# Mutating a nanobody against a HicB-like antitoxin

The target is a HicB-like antitoxin domain-containing protein from Chlamydiota.

Target sequence: MVTKKEIQKYVDMPWSYTVEQEDGYFIVYVNELPGICTDAKTINGAMKDIKEAITAAIELYLDQGKEIPIPINKAKFRGKIAYRTSAKRHYMIAKIAHQKHKSLSKTLDALVDAGMDHTHLSAG

Starting nanobody, numbered sequentially rather than by an antibody scheme: QLQLVESGGGLVQAGGSLRLSCTASGSVRNMGWFRQGPGKEREFVAYILGYSGRTYYADSVKGRFTISRDNAKNTLYLQMNSLKSEDTAVYYCAAATGATPFPDVWGKGTRVTVSS

Backbone model:
Amino acid sequence: MVTKKEIQKYVDMPWSYTVEQEDGYFIVYVNELPGICTDAKTINGAMKDIKEAITAAIELYLDQGKEIPIPINKAKFRGKIAYRTSAKRHYMIAKIAHQKHKSLSKTLDALVDAGMDHTHLSAG
Amino acid sequence: QLQLVESGGGLVQAGGSLRLSCTASGSVRNMGWFRQGPGKEREFVAYILGYSGRTYYADSVKGRFTISRDNAKNTLYLQMNSLKSEDTAVYYCAAATGATPFPDVWGKGTRVTVSS
């Protein structure tokens, strides 16, 4: 049996939103929940209405036993990464940093950005 | 109570066109079209938001079907072009009375048959 507390747990998750403004109207999408969107005349109305839409979606998905995507909370990512690698790779990165007169962190940024461009991913 | 009445279904040859209509008896917010083919589950076709008029389409109909709405007549339309045998289905008008994307009012459906 699905409880209001269980539904609210999912509703309170850190969903991400895309907001579009068009001809005096606002359209809000829940990025992690395909097809879940609403429109309104004001941004406050749209954000209120989108919470109603999420609640209805979660209730339906739980009743159907459908898998619910878990959102990634961007606010939790502050740029600190614990990274363990081989001694050989660590040395190679340090050599590049020394050669380019850059910190280890800036060298990693450059390598990661180049890698993201190669895979057609953007770091936003 | 709130009713949705579809019309415009029928028999049409592949490659042909057909226009469906749906009149709502009262105020609705979002409206859309769904369909159910023989032996298949009901599937999404197209949707239009009540305030903005933003439209959405299933991949299988994108570029061939156009949803539109005449608010003065409280009528929803589905223009279906380049029809295929796979489009054979009962087409249902659906509407949401609140903010949710899920329809809570359904029409009885109109049958579309596409012959090859």

All structures and outcomes here come from computation, not from experiment.

## Step 1: L49K

If L49K goes ahead, the starting design, our current lead, is predicted to remain by far the better binder. Binder L49 rests against target C37 and D39. Lysine might seem a natural partner for that aspartate, but the variant cannot be placed reliably on the target. The position probably needs nonpolar packing more than a charge.

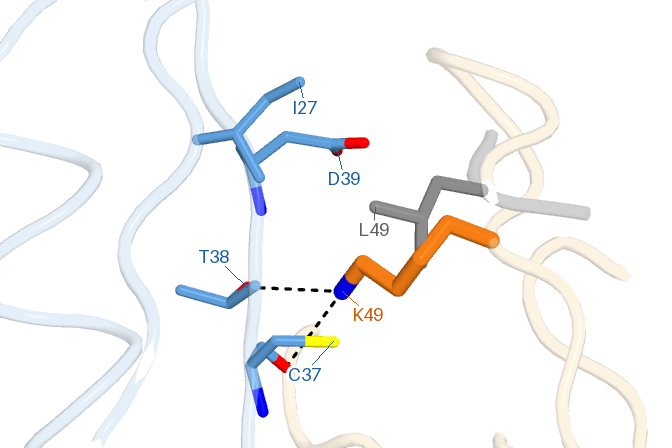
L49K near target C37, T38 and D39, with the old side chain gray, the new one orange and target residues blue. These views use one predicted model apiece and draw its polar contacts as dashes; the discussion ignores those that don't recur across predictions.

## Step 2: R54I

If R54I were made, predicted binding would be compromised. Binder R54 forms salt bridges with target E20 and E22, lies against I27 and hydrogen-bonds to Y29. Isoleucine could supply only the packing, which may explain why no convincing complex emerges. R54 stays.

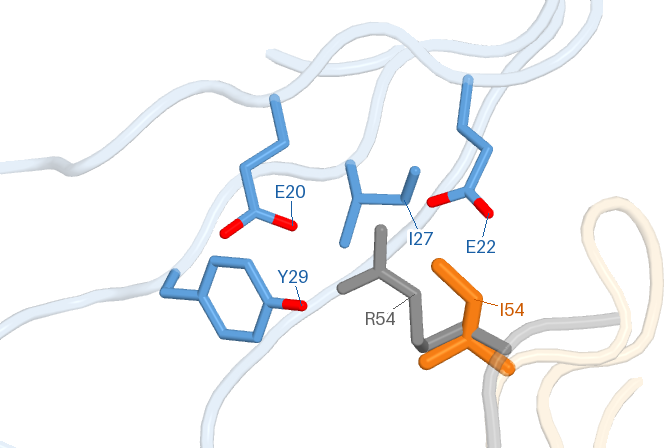
R54I beside target E20, E22, I27 and Y29.

## Step 3: Y51K, S52L and F102W

What these mutations do, basically, is sharply reduce computed binding. Binder Y51 and S52 both hydrogen-bond to target D39, while F102 sits on a hydrophobic patch formed by target I36, A56, A57 and L60. Both regions change at once and the variant's position is uncertain, so no single mutation can be blamed. None is kept.

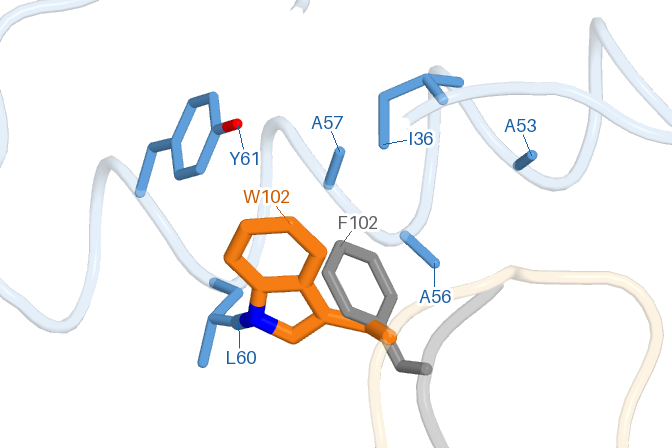
F102W among target I36, A53, A56, A57, L60 and Y61.

## Step 4: F102I

Per the model, F102I probably leaves recognition of the target about as it was. Isoleucine reaches target I36, A56, A57 and L60 just as phenylalanine does, and contact with target A53 passes from binder P101 to T100. The patch apparently accepts a hydrophobic side chain without a ring. With no clear gain, the current lead keeps F102.

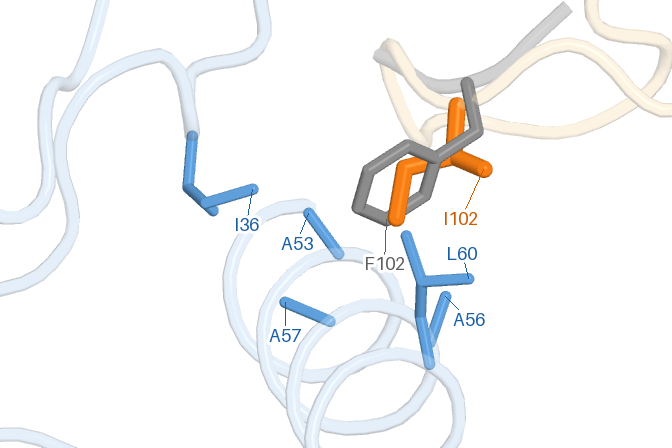
F102I against target I36, A53, A56, A57 and L60.

## Step 5: P101W

The P101W variant's predicted grip on the target is looser than before. Binder P101 touches target I36 and A53, whereas the tryptophan variant has no dependable docking position. The large ring may be hard to fit here, and the mutation is dropped.

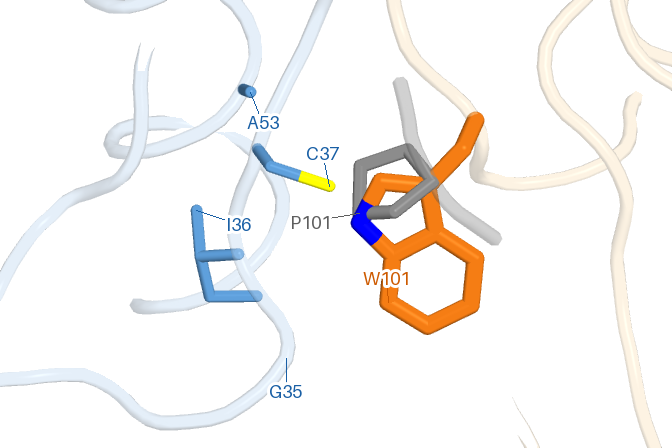
P101W near target G35, I36, C37 and A53.

## Step 6: G50Y, S52K and T100I

This combination seems to hurt modelled binding badly. In the current lead, binder G50 grazes target D39, S52 hydrogen-bonds to it, and T100 meets target A56. Every replacement adds bulk, and S52K removes a hydrogen-bonding hydroxyl. Crowding is plausible, but there is no trustworthy complex to confirm it. The set is discarded.

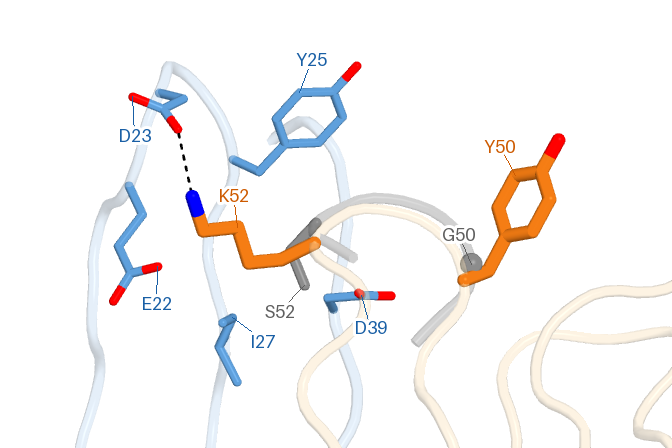
S52K and G50Y with target E22, D23, Y25, I27 and D39.

## Step 7: N30K

If N30K goes ahead, the current lead is expected to remain the better binder. Binder N30 only brushes target D39, and the lysine variant finds no well-defined placement. So faint a contact does not explain the loss. N30 is retained.

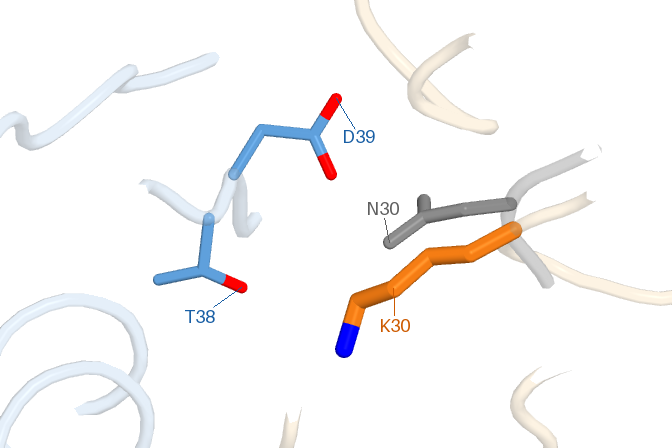
N30K next to target T38 and D39.

## Step 8: Y51P

If Y51P were made, predicted binding would improve, so this variant becomes the current lead. Binder Y51 lies across target Y25, D39, A40 and K41. Proline keeps the packing on Y25 and D39, and the backbone hydrogen bond switches from D39 to Y25.

Farther away, binder E41 and R42 gain contacts with the target loop at K66 and E67. Meanwhile, binder S52 leaves target I27, and binder R54 and Y56 lose their hydrogen bonds to target Y29. Such scattered changes suggest that the whole nanobody settles a little differently.

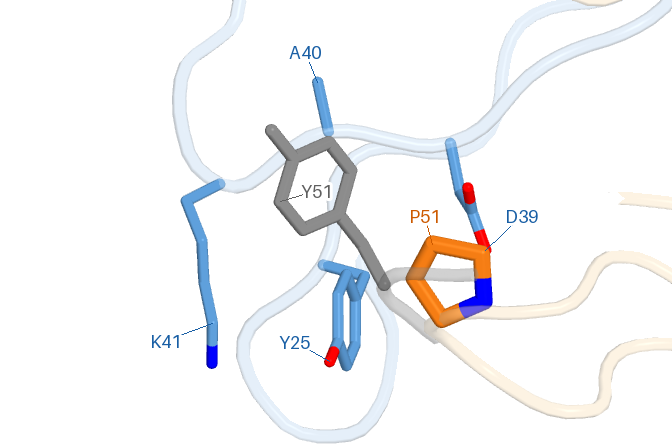
Y51P beside target Y25, D39, A40 and K41.

## Step 9: S52L

In essence, S52L greatly reduces predicted binding. Binder S52 now nestles against target Y25 and D39, hydrogen-bonding to D39 through both backbone and side chain. Leucine is larger and has no hydroxyl, and no reliable complex results. A small hydrogen-bond donor appears to suit this spot, so serine stays.

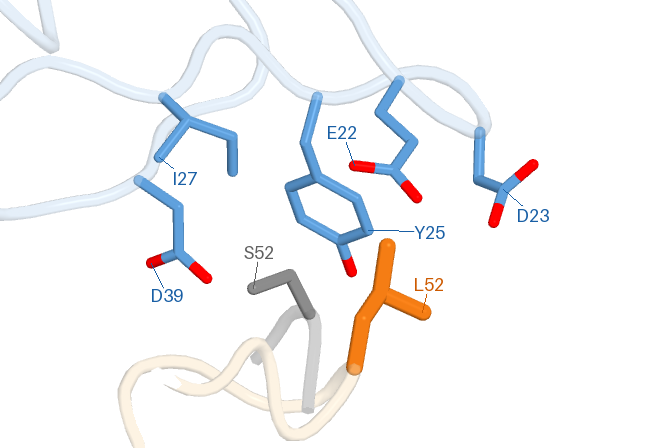
S52L, overlaid on the earlier design's pose, with target E22, D23, Y25, I27 and D39.

## Step 10: N30H, P51R and P101F

Per the model, these mutations probably impair recognition severely. Binder N30 has no stable partner, P51 touches target Y25 and D39, and P101 touches target T38, D49 and A53. The variant's binding mode is unresolved. P101F echoes the bulky P101W, but its share of the loss cannot be separated out. The current lead stands.

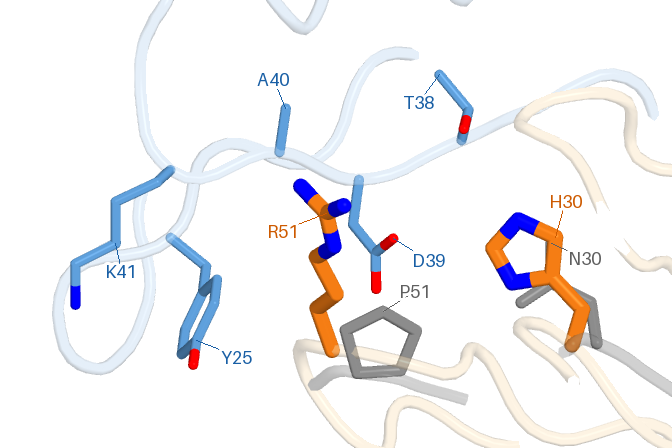
P51R and N30H with target Y25, T38, D39, A40 and K41.

## Step 11: N30H

With N30H alone, the computed grip is far looser than before, and the mutation is rejected. Binder N30 makes no lasting target contact and the variant cannot be docked with confidence, so contacts offer no explanation. This mutation could by itself account for the loss in step 10.

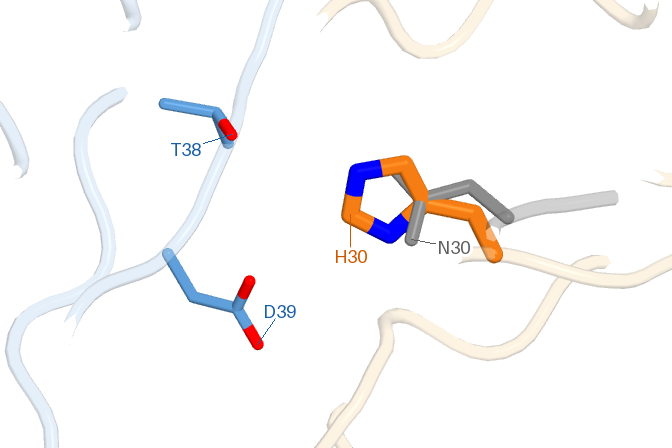
N30H near target T38 and D39.

## Step 12: Y56V

Y56V seems to help predicted binding and joins the current lead. Valine preserves the tyrosine's packing against target Y29 and C37, and binder R54 regains its hydrogen bond to Y29. One reading is that the smaller side chain covers this surface while leaving the arginine room to approach.

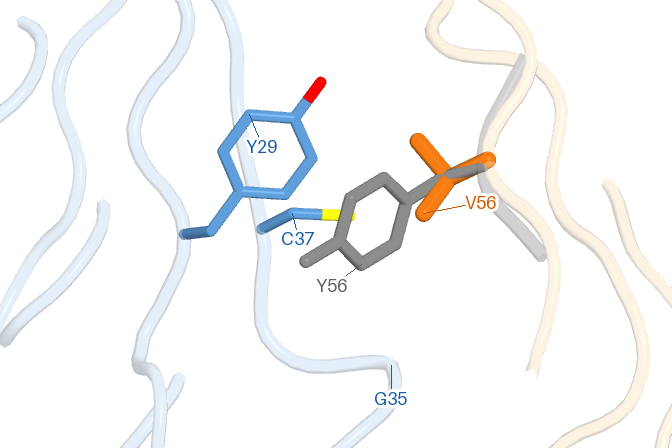
Y56V against target Y29, G35 and C37.

## Step 13: R54K, V56L and T100R

If these mutations go ahead, the current lead is predicted to bind far better than the variant, so it stays. Binder K54 keeps the salt bridges to target E20 and E22 but loses the hydrogen bond to Y29. Binder L56 still meets target Y29 and C37. Binder T100 had leaned on target E52, whereas R100 finds no regular partner.

Elsewhere, binder R29 and P101 let go of target T38, while P101 gains target E52 and binder W106 gains target L60. The lost hydrogen bonds may matter, but no mutation is isolated.

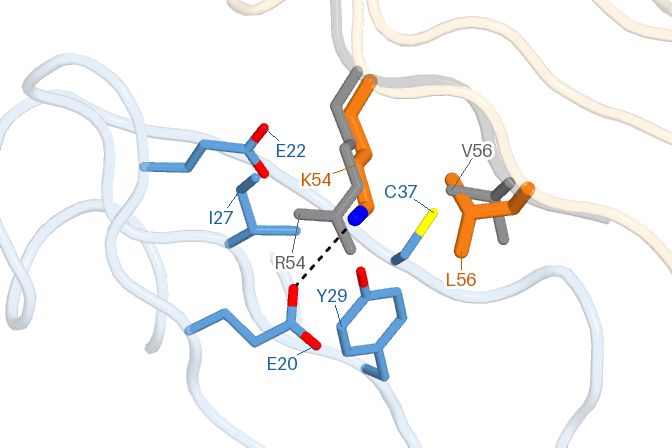
R54K and V56L with target E20, E22, I27, Y29 and C37.

## Step 14: P51R, G53T and P101G

If these mutations were made, modelled binding would probably improve, and all are carried forward. Binder R51 keeps proline's packing on target Y25 and D39, while adding hydrogen bonds to D39 and a salt bridge to target D49. Binder T53, like the glycine before it, only skims D39.

Binder G101 gives up proline's contacts with target T38, D49 and A53, but binder T100 now reaches A53 and W106 reaches target L60. Arginine suits this acidic surface, and glycine may let its loop relax, though the credit belongs to the group.

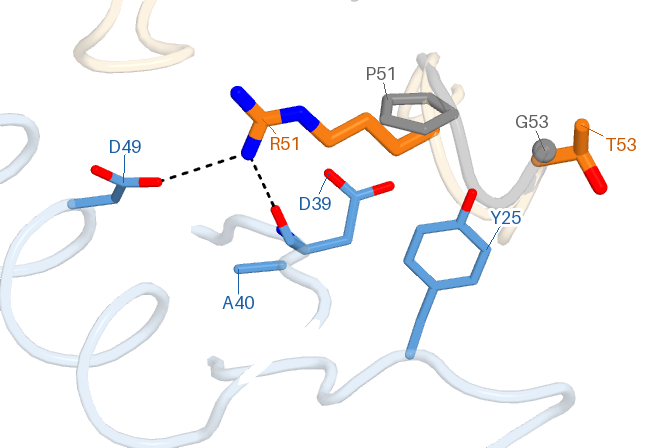
P51R and G53T near target Y25, D39, A40 and D49.

## Step 15: Y47N, L49R and R54T

The basic effect of this set is a steep fall in predicted binding. Binder Y47 lightly touches target G35 and C37, L49 covers target C37, T38 and D39, and R54 pairs with target E20 and E22. No credible complex is found. As in steps 1 and 2, charging position 49 and removing R54 are likely liabilities. Nothing is kept.

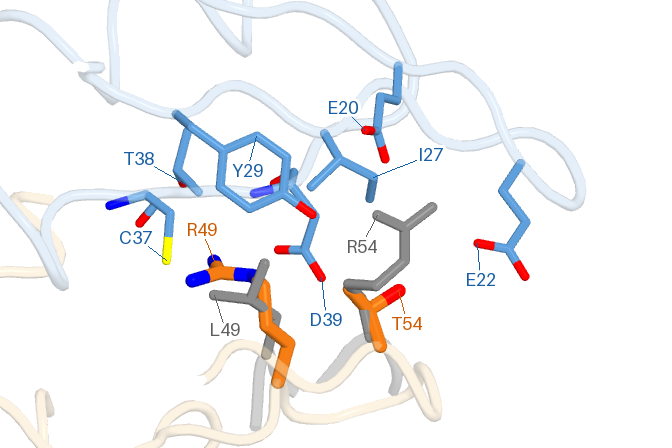
L49R and R54T, overlaid on the earlier design's pose, with target E20, E22, I27, Y29, C37, T38 and D39.

## Step 16: Y47F, V56Y and F102Y

According to the model, this trio probably weakens recognition greatly, and it is set aside. Binder F47 gains packing on target C37, and binder Y56 and S52 reach target I27. However, binder Y102 loses target L60 and Y61, perhaps because a hydroxyl fits the hydrophobic patch poorly.

Binder E41 also loses its salt bridge to target K66, and R54 its hydrogen bond to target Y29. The latter reverses step 12, consistent with tyrosine at position 56 getting in the way, although the effects are not separated here.

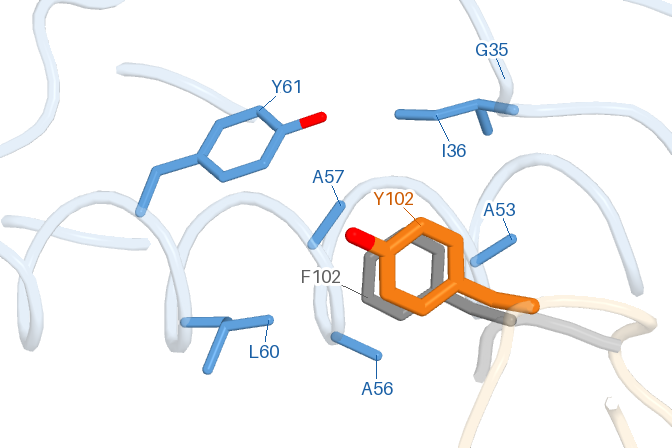
F102Y among target I36, A53, A56, A57, L60 and Y61.

## Step 17: N30H

On the current lead, N30H gives a looser predicted grip than before and is not adopted. Unlike asparagine, the histidine just reaches target T38 and D39. Its neighbour, binder R29, loses its hydrogen bonds to both and its salt bridge to D39. Position 30 may therefore matter by keeping R29 in place.

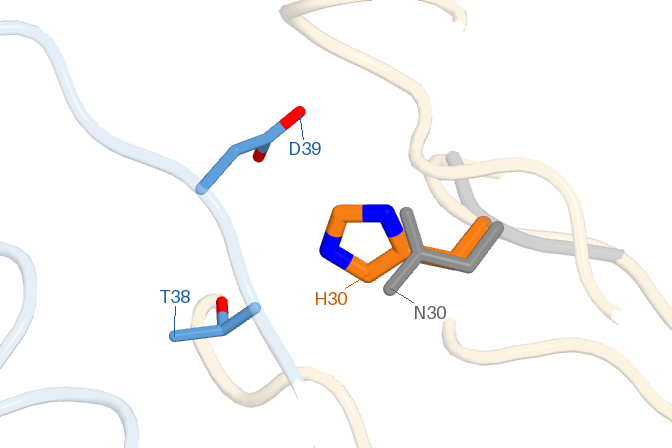
N30H beside target T38 and D39.

## The final design

The best design is the one from step 14, which differs from the start by Y51R, G53T, Y56V and P101G. It is predicted to bind far better than the starting nanobody, with moderate confidence in the modelled interface.

Final sequence: QLQLVESGGGLVQAGGSLRLSCTASGSVRNMGWFRQGPGKEREFVAYILGRSTRTVYADSVKGRFTISRDNAKNTLYLQMNSLKSEDTAVYYCAAATGATGFPDVWGKGTRVTVSS

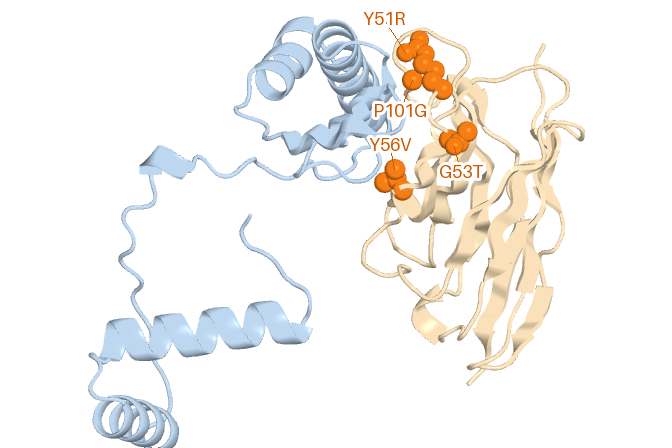
The whole final complex, with the target pale blue, the binder pale orange and side chains that differ from the start as orange spheres.

## What this target wants

The predictions favor polar partners for the target's acidic residues. Binder R29, R51 and a small, hydrogen-bonding S52 converge on target D39, with R51 also reaching D49. Binder R54 links target E20, E22 and Y29.

They also favor nonpolar packing: leucine at binder position 49 and a compact valine at 56 around target C37, and phenylalanine at 102 on the patch around target I36 and L60. Isoleucine at 102 does about as well in the starting design. Binder E41, R42, F44, T100 and W106 add supporting contacts.

The predictions argue against lysine at binder position 49, leucine at 52, isoleucine at 54 and a large aromatic ring at 101. They also disfavor lysine or histidine in place of binder N30, even though that residue hardly meets the target.